Designing an antibody Fv against ribosomal protein bL21

The target is large ribosomal subunit protein bL21 from a Patescibacteria bacterium.

Target sequence (residues cited without a prefix): MKAVIKTGGKQYLVGENDVLVVDKLPEAEAAKVTFNEVLLTADDEGKTVTLGTPTVAEAKVEAEVVQQFKDDKLRVFKMRRRKRYRKSMGHRQDLTKIKIVSITA

Starting Fv (heavy chain H: and light chain L:, each numbered sequentially): VH: EVQLVESGGNLVQPGGSLRLSCEVSGFTDDINFFSWVRQAPGQGLEWLSIIWFENMIFYAESVKDRFTISRPDSKNTLYLQMNSLRAEDTGTYFCARIDLEGRFSLDVWGQGTTVTVSS VL: DIQMTQSPSSLSASVGDRVTITCQASQDLSNGLNWYQQKPGKAPKLLIYGASNLHTGVSSKFSGSGSGTHFTLTISSLQPEDIATYYCQQGGSVSFSFGGGTKVEIK

Structure prediction before any mutation:
Amino acid sequence: MKAVIKTGGKQYLVGENDVLVVDKLPEAEAAKVTFNEVLLTADDEGKTVTLGTPTVAEAKVEAEVVQQFKDDKLRVFKMRRRKRYRKSMGHRQDLTKIKIVSITA
Amino acid sequence: EVQLVESGGNLVQPGGSLRLSCEVSGFTDDINFFSWVRQAPGQGLEWLSIIWFENMIFYAESVKDRFTISRPDSKNTLYLQMNSLRAEDTGTYFCARIDLEGRFSLDVWGQGTTVTVSS
Amino acid sequence: DIQMTQSPSSLSASVGDRVTITCQASQDLSNGLNWYQQKPGKAPKLLIYGASNLHTGVSSKFSGSGSGTHFTLTISSLQPEDIATYYCQQGGSVSFSFGGGTKVEIK
Repeated sequence: MKAVIKTGGKQYLVGENDVLVVDKLPEAEAAKVTFNEVLLTADDEGKTVTLGTPTVAEAKVEAEVVQQFKDDKLRVFKMRRRKRYRKSMGHRQDLTKIKIVSITA
Repeated sequence: EVQLVESGGNLVQPGGSLRLSCEVSGFTDDINFFSWVRQAPGQGLEWLSIIWFENMIFYAESVKDRFTISRPDSKNTLYLQMNSLRAEDTGTYFCARIDLEGRFSLDVWGQGTTVTVSS
Repeated sequence: DIQMTQSPSSLSASVGDRVTITCQASQDLSNGLNWYQQKPGKAPKLLIYGASNLHTGVSSKFSGSGSGTHFTLTISSLQPEDIATYYCQQGGSVSFSFGGGTKVEIK
């Protein structure tokens, strides 16, 4: 079973037992998280596909929080007043690693 | 912002083959889905194919077994391999992005590439 | 496959007229019907998604209604820039389909 979920304003393709990184979730490490915004589900062979209207009714994806961490891949370029130098600043984005436990359609 | 540019349209003879490309550019940190749509001269739009996941590929009956959609880069380039071409395959070929939250509407389109199948 | 029947195939109306285009589906789509405008030589442009939702940047002169198997697109006041062909499209199955189109002209 595969699904497309929406969380944090972004869409993710997930399957059972997948490990992925999403924008920060409020739950603590080892906590369970349920995603109810499921936009599409499909069997593993792609023969049965259910399209959301905009979500798939009664569908949910359960996950477990593996890690809460910060990442600094996002760089905000800050321009100082016109003088003798430029300065760049990193921005650390809060992220959550999750493991998909089950997908229920 | 996602931009789509089709290429590879050409003049070919019946029974020939052609490979169309769709270059995807812009901000794409979300998963994105794309479709091929064609339009014969003076005619309406005809949906052709979608690739949802690696093994979730669907075709219009009119092109099934002759056309193959693929996405080897998974992100940046969508292909349509067209084999056993016929005169009725003549038209403009578009790629378009599917908006899942917008009820699977096609919210971004390329400008199209023209295929002519003629002897 | 879901068959889409669009009517009329063409129409001619005066500037300022209210124009209504219809689309029927062979199966229940709920609200899974989208509308497009295509001007000659151009790619189609999304107008309405999910039967009644205005796509970002589209004029509020366009409105959509319906659910199930019967849907309408309305242009509240036809203007010269609205000369185009209009298409409905079902997004209710994994294999999409379009209506045959409605060519809109001004008298």

All structures and binding outcomes here are computed predictions, and none has been measured.

Trial 1. Problem: What do H:E54D in CDR-H2 and H:R103Y in CDR-H3 do to the starting design? Solution: The pair is predicted to improve binding. H:R103 lay against T53 alone, whereas the tyrosine also reaches P54 in the same target loop. Elsewhere, H:D30 gains contact with Q11 and H:W52 with L51. Neither residue at H:54 makes a lasting contact, so an aromatic ring resting on proline is a plausible explanation, though neither swap is tested alone. Both are kept, and this design becomes the parent sequence, the best so far.

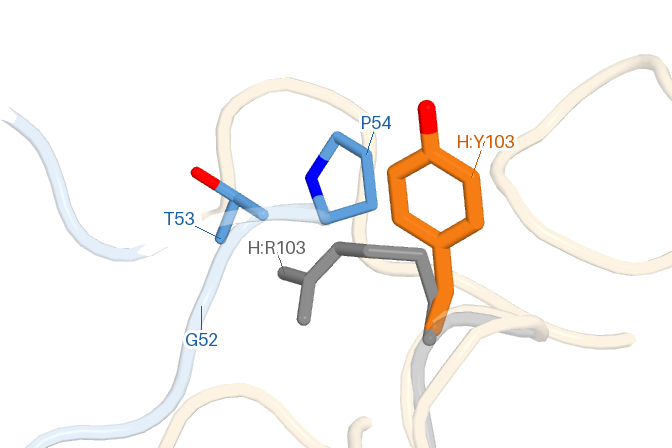
H:R103Y beside target G52, T53 and P54, with the old side chain gray, the new one orange and target residues blue. Here and below, any dashes link polar atoms that lie close in one sampled model; only those that persist from model to model count as bonds in the text.

Trial 2. Problem: How does the parent sequence respond to H:M56Q in CDR-H2 with H:Y103H? Solution: Predicted binding is about the same. Glutamine keeps methionine's contacts with A42 and V49, trades G46 for K47, and hydrogen-bonds to the D43 backbone. Histidine only grazes T53 and loses P54, while H:F33 and H:F104 pick up L40 and H:W52 picks up V49. Gains and losses may cancel. Neither swap is kept.

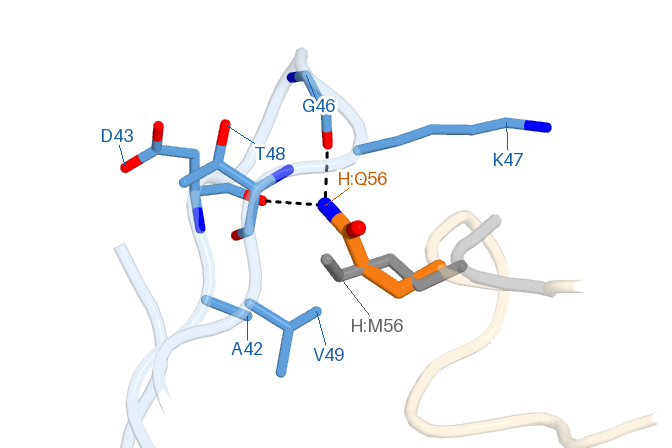
H:M56Q near target A42, D43, G46, K47 and V49.

Trial 3. Problem: What follows from H:F58Y, beside CDR-H2's other contact residues, with H:Y103Q? Solution: Affinity is expected to change little. H:F58 only brushed V49, and tyrosine forms a hydrogen bond to the G46 backbone. H:Q103 retains T53 and bonds to the G52 backbone, but gives up P54. Such bonds replace bonds to water, which may limit their net value. The parent sequence stays.

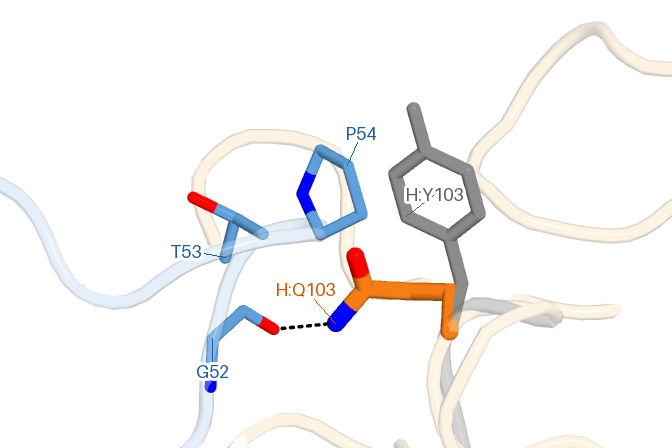
H:Y103Q next to target G52, T53 and P54.

Trial 4. Problem: What is the effect of H:I98V in CDR-H3? Solution: Predicted binding is essentially unchanged. Neither side chain touches the target consistently, and removing one carbon from a branched, nonpolar residue is a mild change. The swap is not carried forward.

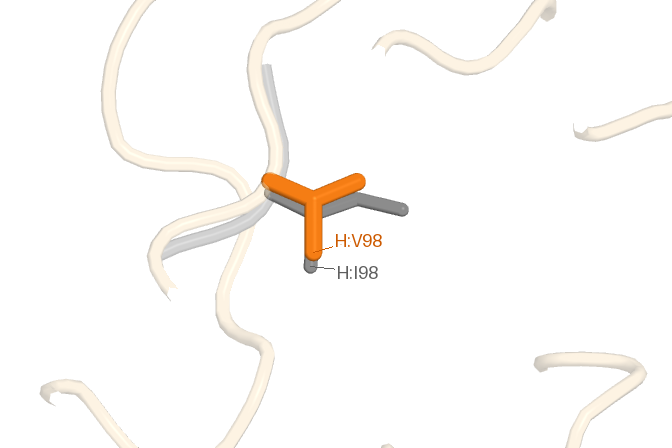
H:I98V, with no target residue close enough to be drawn.

Trial 5. Problem: How do H:L100Y and H:Y103L, both in CDR-H3, fare together? Solution: They are predicted to impair binding severely. The variant has no reliable modelled placement on the target, so its contacts cannot be read. In the parent sequence, H:L100 sits against the strand residues V4 and L39, and H:Y103 against T53 and P54. Tyrosine may be too bulky for leucine's site, but either swap could be responsible. Both are dropped.

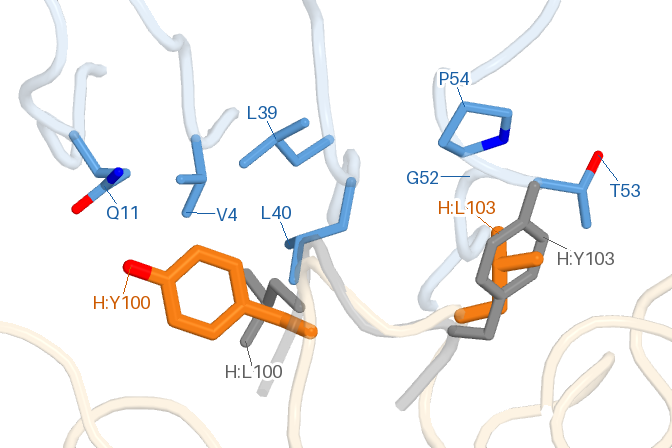
H:L100Y and H:Y103L with target V4, L39, T53 and P54.

Trial 6. Problem: What happens with H:N55R in CDR-H2 and H:F104I in CDR-H3? Solution: This is expected to be a much weaker binder. Asparagine's hydrogen bond to the D44 backbone disappears, and arginine brings a positive charge near the likewise positive K2. Isoleucine keeps phenylalanine's contact with L51 but not G52, and H:D30 loses Q11. Repulsion and reduced packing could both contribute. Neither swap is retained.

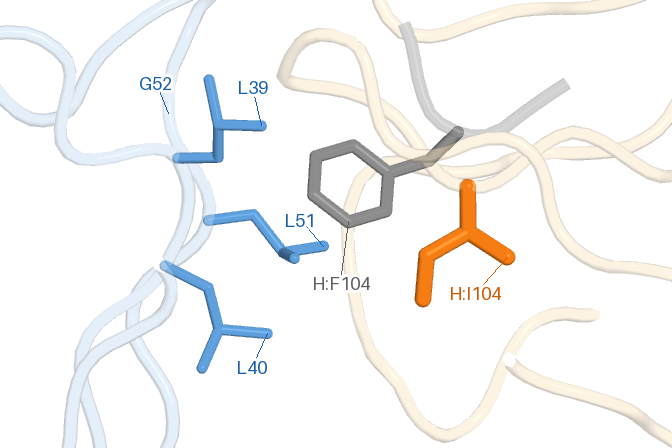
H:F104I near target L39, L40, L51 and G52.

Trial 7. Problem: What comes of pairing H:W52R in CDR-H2 with H:F104Y? Solution: The pair is predicted to diminish binding sharply. No bound arrangement is modelled with confidence. H:W52 had covered L40 and L51, and H:F104 had covered L51 and G52. Bringing a charge and a hydroxyl to this nonpolar patch is probably costly, although their separate effects are unknown. The parent sequence stands.

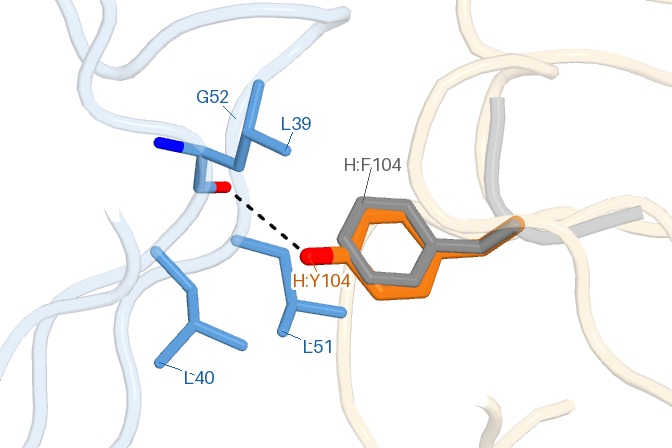
H:F104Y alongside target L39, L40, L51 and G52.

Trial 8. Problem: What does H:F104K do by itself? Solution: It is expected to reduce affinity. Lysine still lies against L51 and hydrogen-bonds to the G52 backbone. H:I31 gains a backbone hydrogen bond to Q11, and H:N55 gains one to the E45 backbone. However, H:L100 loses V4, H:D30 loses Q11, and H:E101 loses its bond to Q11 while coming near the negative E37. This single swap suggests that phenylalanine also helps position the neighboring contacts. It is discarded.

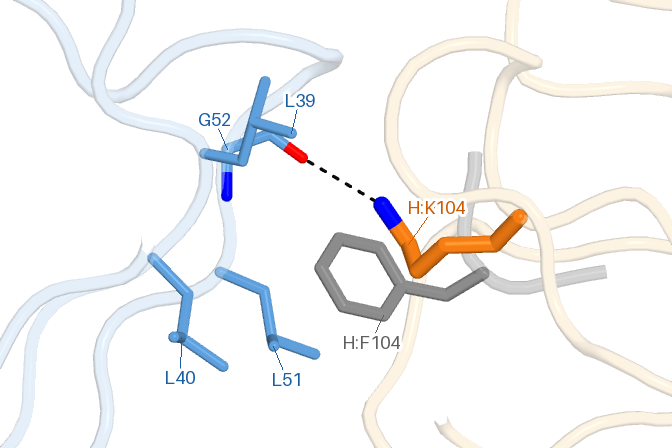
H:F104K facing target L39, L40, L51 and G52.

Trial 9. Problem: How does the design fare with H:M56T and, in CDR-H3, H:E101Y? Solution: Predicted binding is greatly impaired. The variant's position on the target is too uncertain to describe. H:E101 had rested against K6 and L39, with a salt bridge to K6 and a hydrogen bond to Q11. Tyrosine cannot supply that negative charge, and threonine is shorter than the methionine that reached A42, G46 and V49. Either loss may matter, and both swaps are set aside.

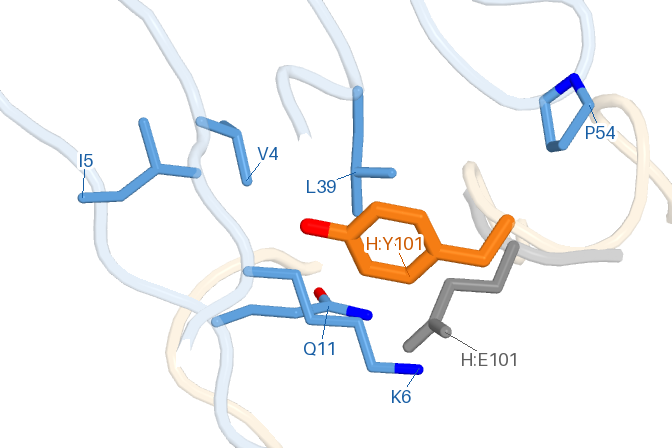
H:E101Y near target K6, Q11 and L39, with the variant laid onto the earlier design's pose.

Trial 10. Problem: What results from H:N55Y with H:Y103D? Solution: The variant is expected to be a weaker binder. H:Y55 lies against K2 and G46, in place of asparagine's hydrogen bond to the D44 backbone. The short, charged H:D103 holds neither T53 nor P54. The new ring's packing apparently fails to repay these losses. The parent sequence is unchanged.

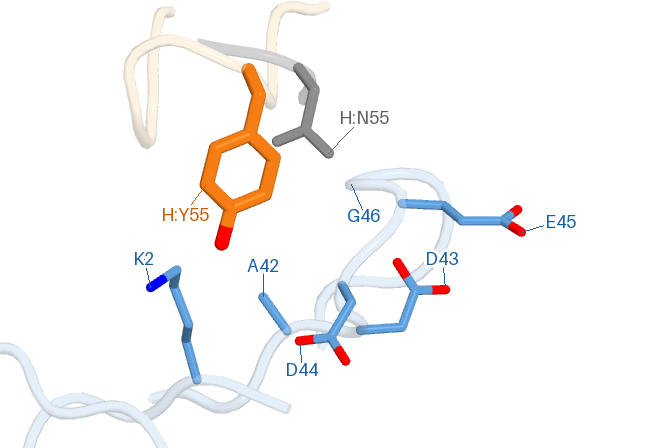
H:N55Y beside target K2, D44 and G46.

Trial 11. Problem: What do H:M56I and L:S93D, the latter in CDR-L3, do together? Solution: They are predicted to boost binding. Isoleucine keeps G46 and V49 but loses A42, and aspartate skims L51 just as serine did. These contacts do not explain the gain. A less flexible nonpolar side chain at H:56 might help, but neither swap is isolated. Both enter the parent sequence.

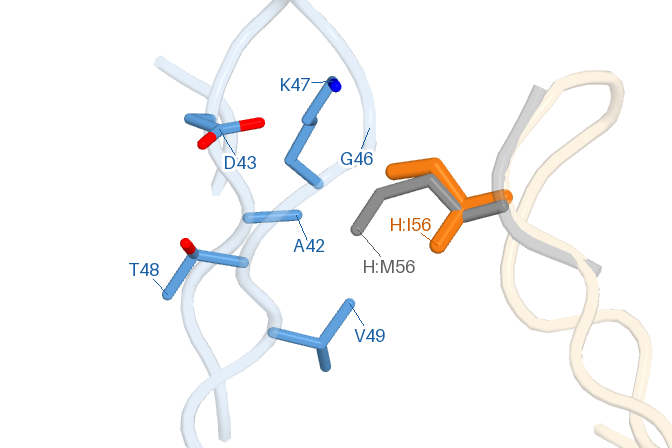
H:M56I near target A42, G46, K47 and V49.

Trial 12. Problem: What is the effect of H:D29L in CDR-H1 with H:E101Q? Solution: The combination is expected to reduce affinity. H:D29 had only a marginal contact with Q11, and leucine has no stable one. H:Q101 still touches K6 and L39 and hydrogen-bonds to K6, but the salt bridge and the bond to Q11 are gone. Since glutamine is nearly glutamate's shape, the missing charge is a likely cause, though H:D29L may contribute. Neither is kept.

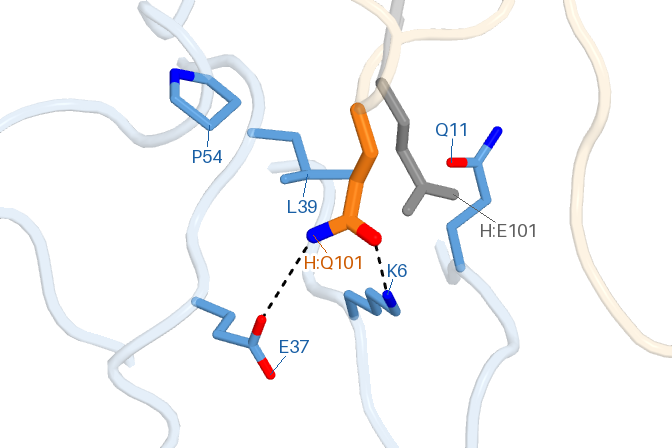
H:E101Q with target K6, Q11, E37 and L39.

Trial 13. Problem: How do the adjacent CDR-L3 swaps L:D93P and L:V94A fare? Solution: They are predicted to diminish binding greatly. Where aspartate only skimmed L51, proline presses against both V49 and L51, while alanine loses valine's contact with V49. The binder shifts on the target, and H:Y103 loses P54. Proline may reshape the loop, or alanine may be too small to hold its place. Both swaps are dropped.

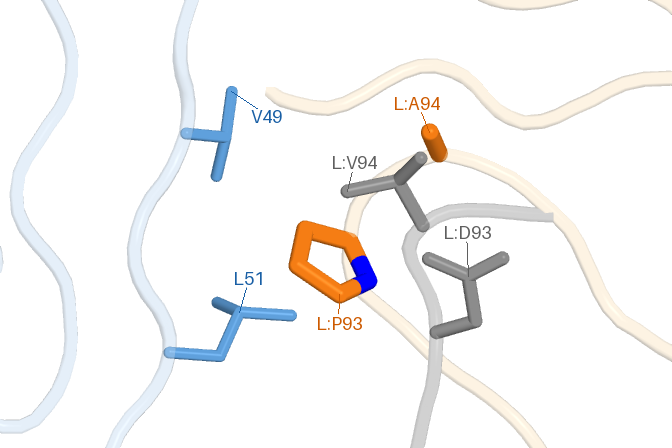
L:D93P and L:V94A near target V49 and L51, with the old binder laid onto the new pose.

Trial 14. Problem: What happens when H:L100K accompanies H:Y103F? Solution: A far weaker binder is expected. Phenylalanine preserves tyrosine's contacts with T53 and P54. Lysine keeps V4 but leaves L39, instead touching and hydrogen-bonding to Q11. A charge in leucine's nonpolar site seems the likelier cause, although removal of the tyrosine hydroxyl is not tested separately. The parent sequence stays.

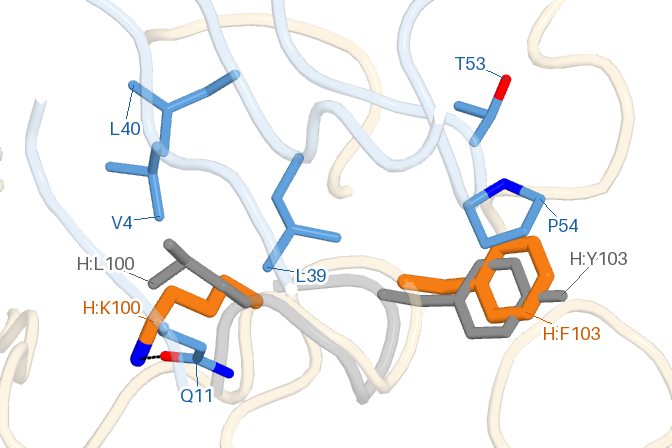
H:L100K and H:Y103F with target V4, Q11, L39, T53 and P54.

Trial 15. Problem: What does L:V94P do alone? Solution: It is expected to enhance affinity. Proline lies against V49 as valine did, and H:W52 now reaches V49 too. Unlike alanine, proline retains this nonpolar contact, and its ring may also steady CDR-L3 in a suitable shape. The swap joins the parent sequence.

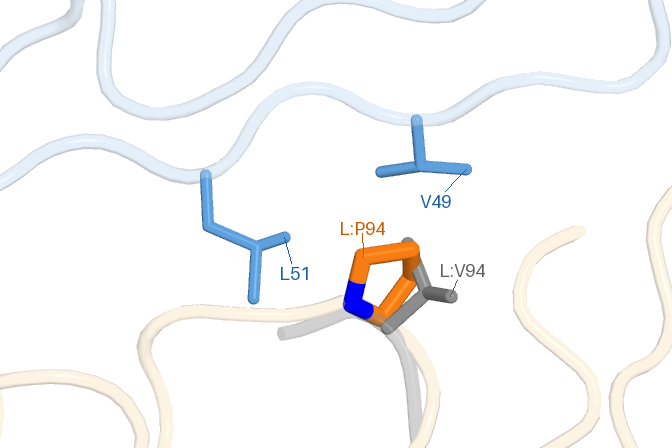
L:V94P next to target V49 and L51.

Trial 16. Problem: What follows from L:S30E in CDR-L1? Solution: Predicted binding stays about level. Serine only grazed T53, and the longer glutamate hydrogen-bonds to it. A bond at the edge of the interface may offer little advantage over contact with water. The swap is not kept.

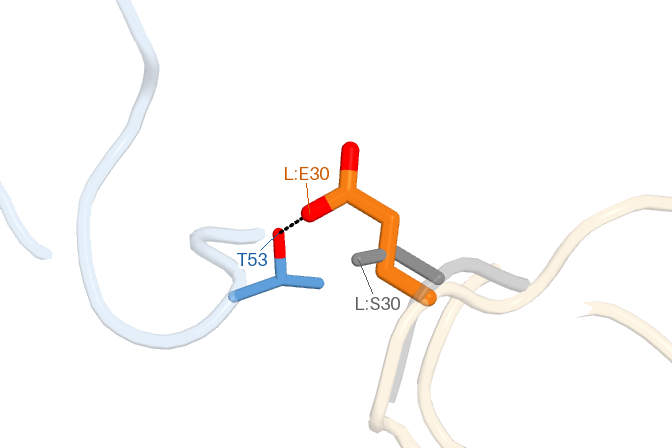
L:S30E beside target T53.

The best design comes from trial 15 and carries H:E54D, H:M56I, H:R103Y, L:S93D and L:V94P. It is predicted to bind far better than the starting design, and its interface is modelled with confidence.

Final sequence: VH: EVQLVESGGNLVQPGGSLRLSCEVSGFTDDINFFSWVRQAPGQGLEWLSIIWFDNIIFYAESVKDRFTISRPDSKNTLYLQMNSLRAEDTGTYFCARIDLEGYFSLDVWGQGTTVTVSS VL: DIQMTQSPSSLSASVGDRVTITCQASQDLSNGLNWYQQKPGKAPKLLIYGASNLHTGVSSKFSGSGSGTHFTLTISSLQPEDIATYYCQQGGDPSFSFGGGTKVEIK

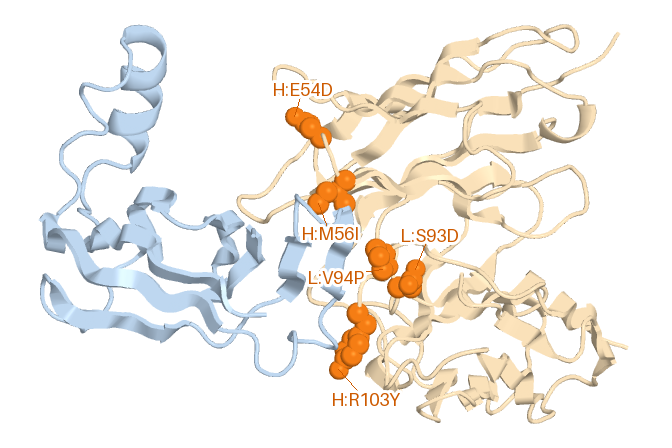
The final complex, with the target pale blue, the binder pale orange and side chains that differ from the start as orange spheres.

The predictions favor nonpolar cover for the target's strands: leucine at H:100 on V4, L39 and L40, tryptophan at H:52 on L40, V49 and L51, phenylalanine at H:104 on L40, L51 and G52, and proline at L:94 on V49. The final model adds H:I31 on V4 and Q11 through L13, H:F33 on L40, and H:F53 on K2, L13 and A42, though these positions were never varied. H:I56 ends up against K47.

Around this patch, the predictions favor glutamate at H:101, pairing with K6 and bonding to Q11, and asparagine at H:55, near the D44 loop. Tyrosine suits H:103 over T53 and P54, although histidine and glutamine are tolerated alongside other swaps.

They disfavor charges at H:52, H:100 and H:104, extra bulk at H:100, a positive residue near K2, loss of the charge at H:101, and the combination of L:P93 with L:A94. Of these, only lysine at H:104 was tested alone. Added hydrogen bonds at the periphery bring no clear predicted gain.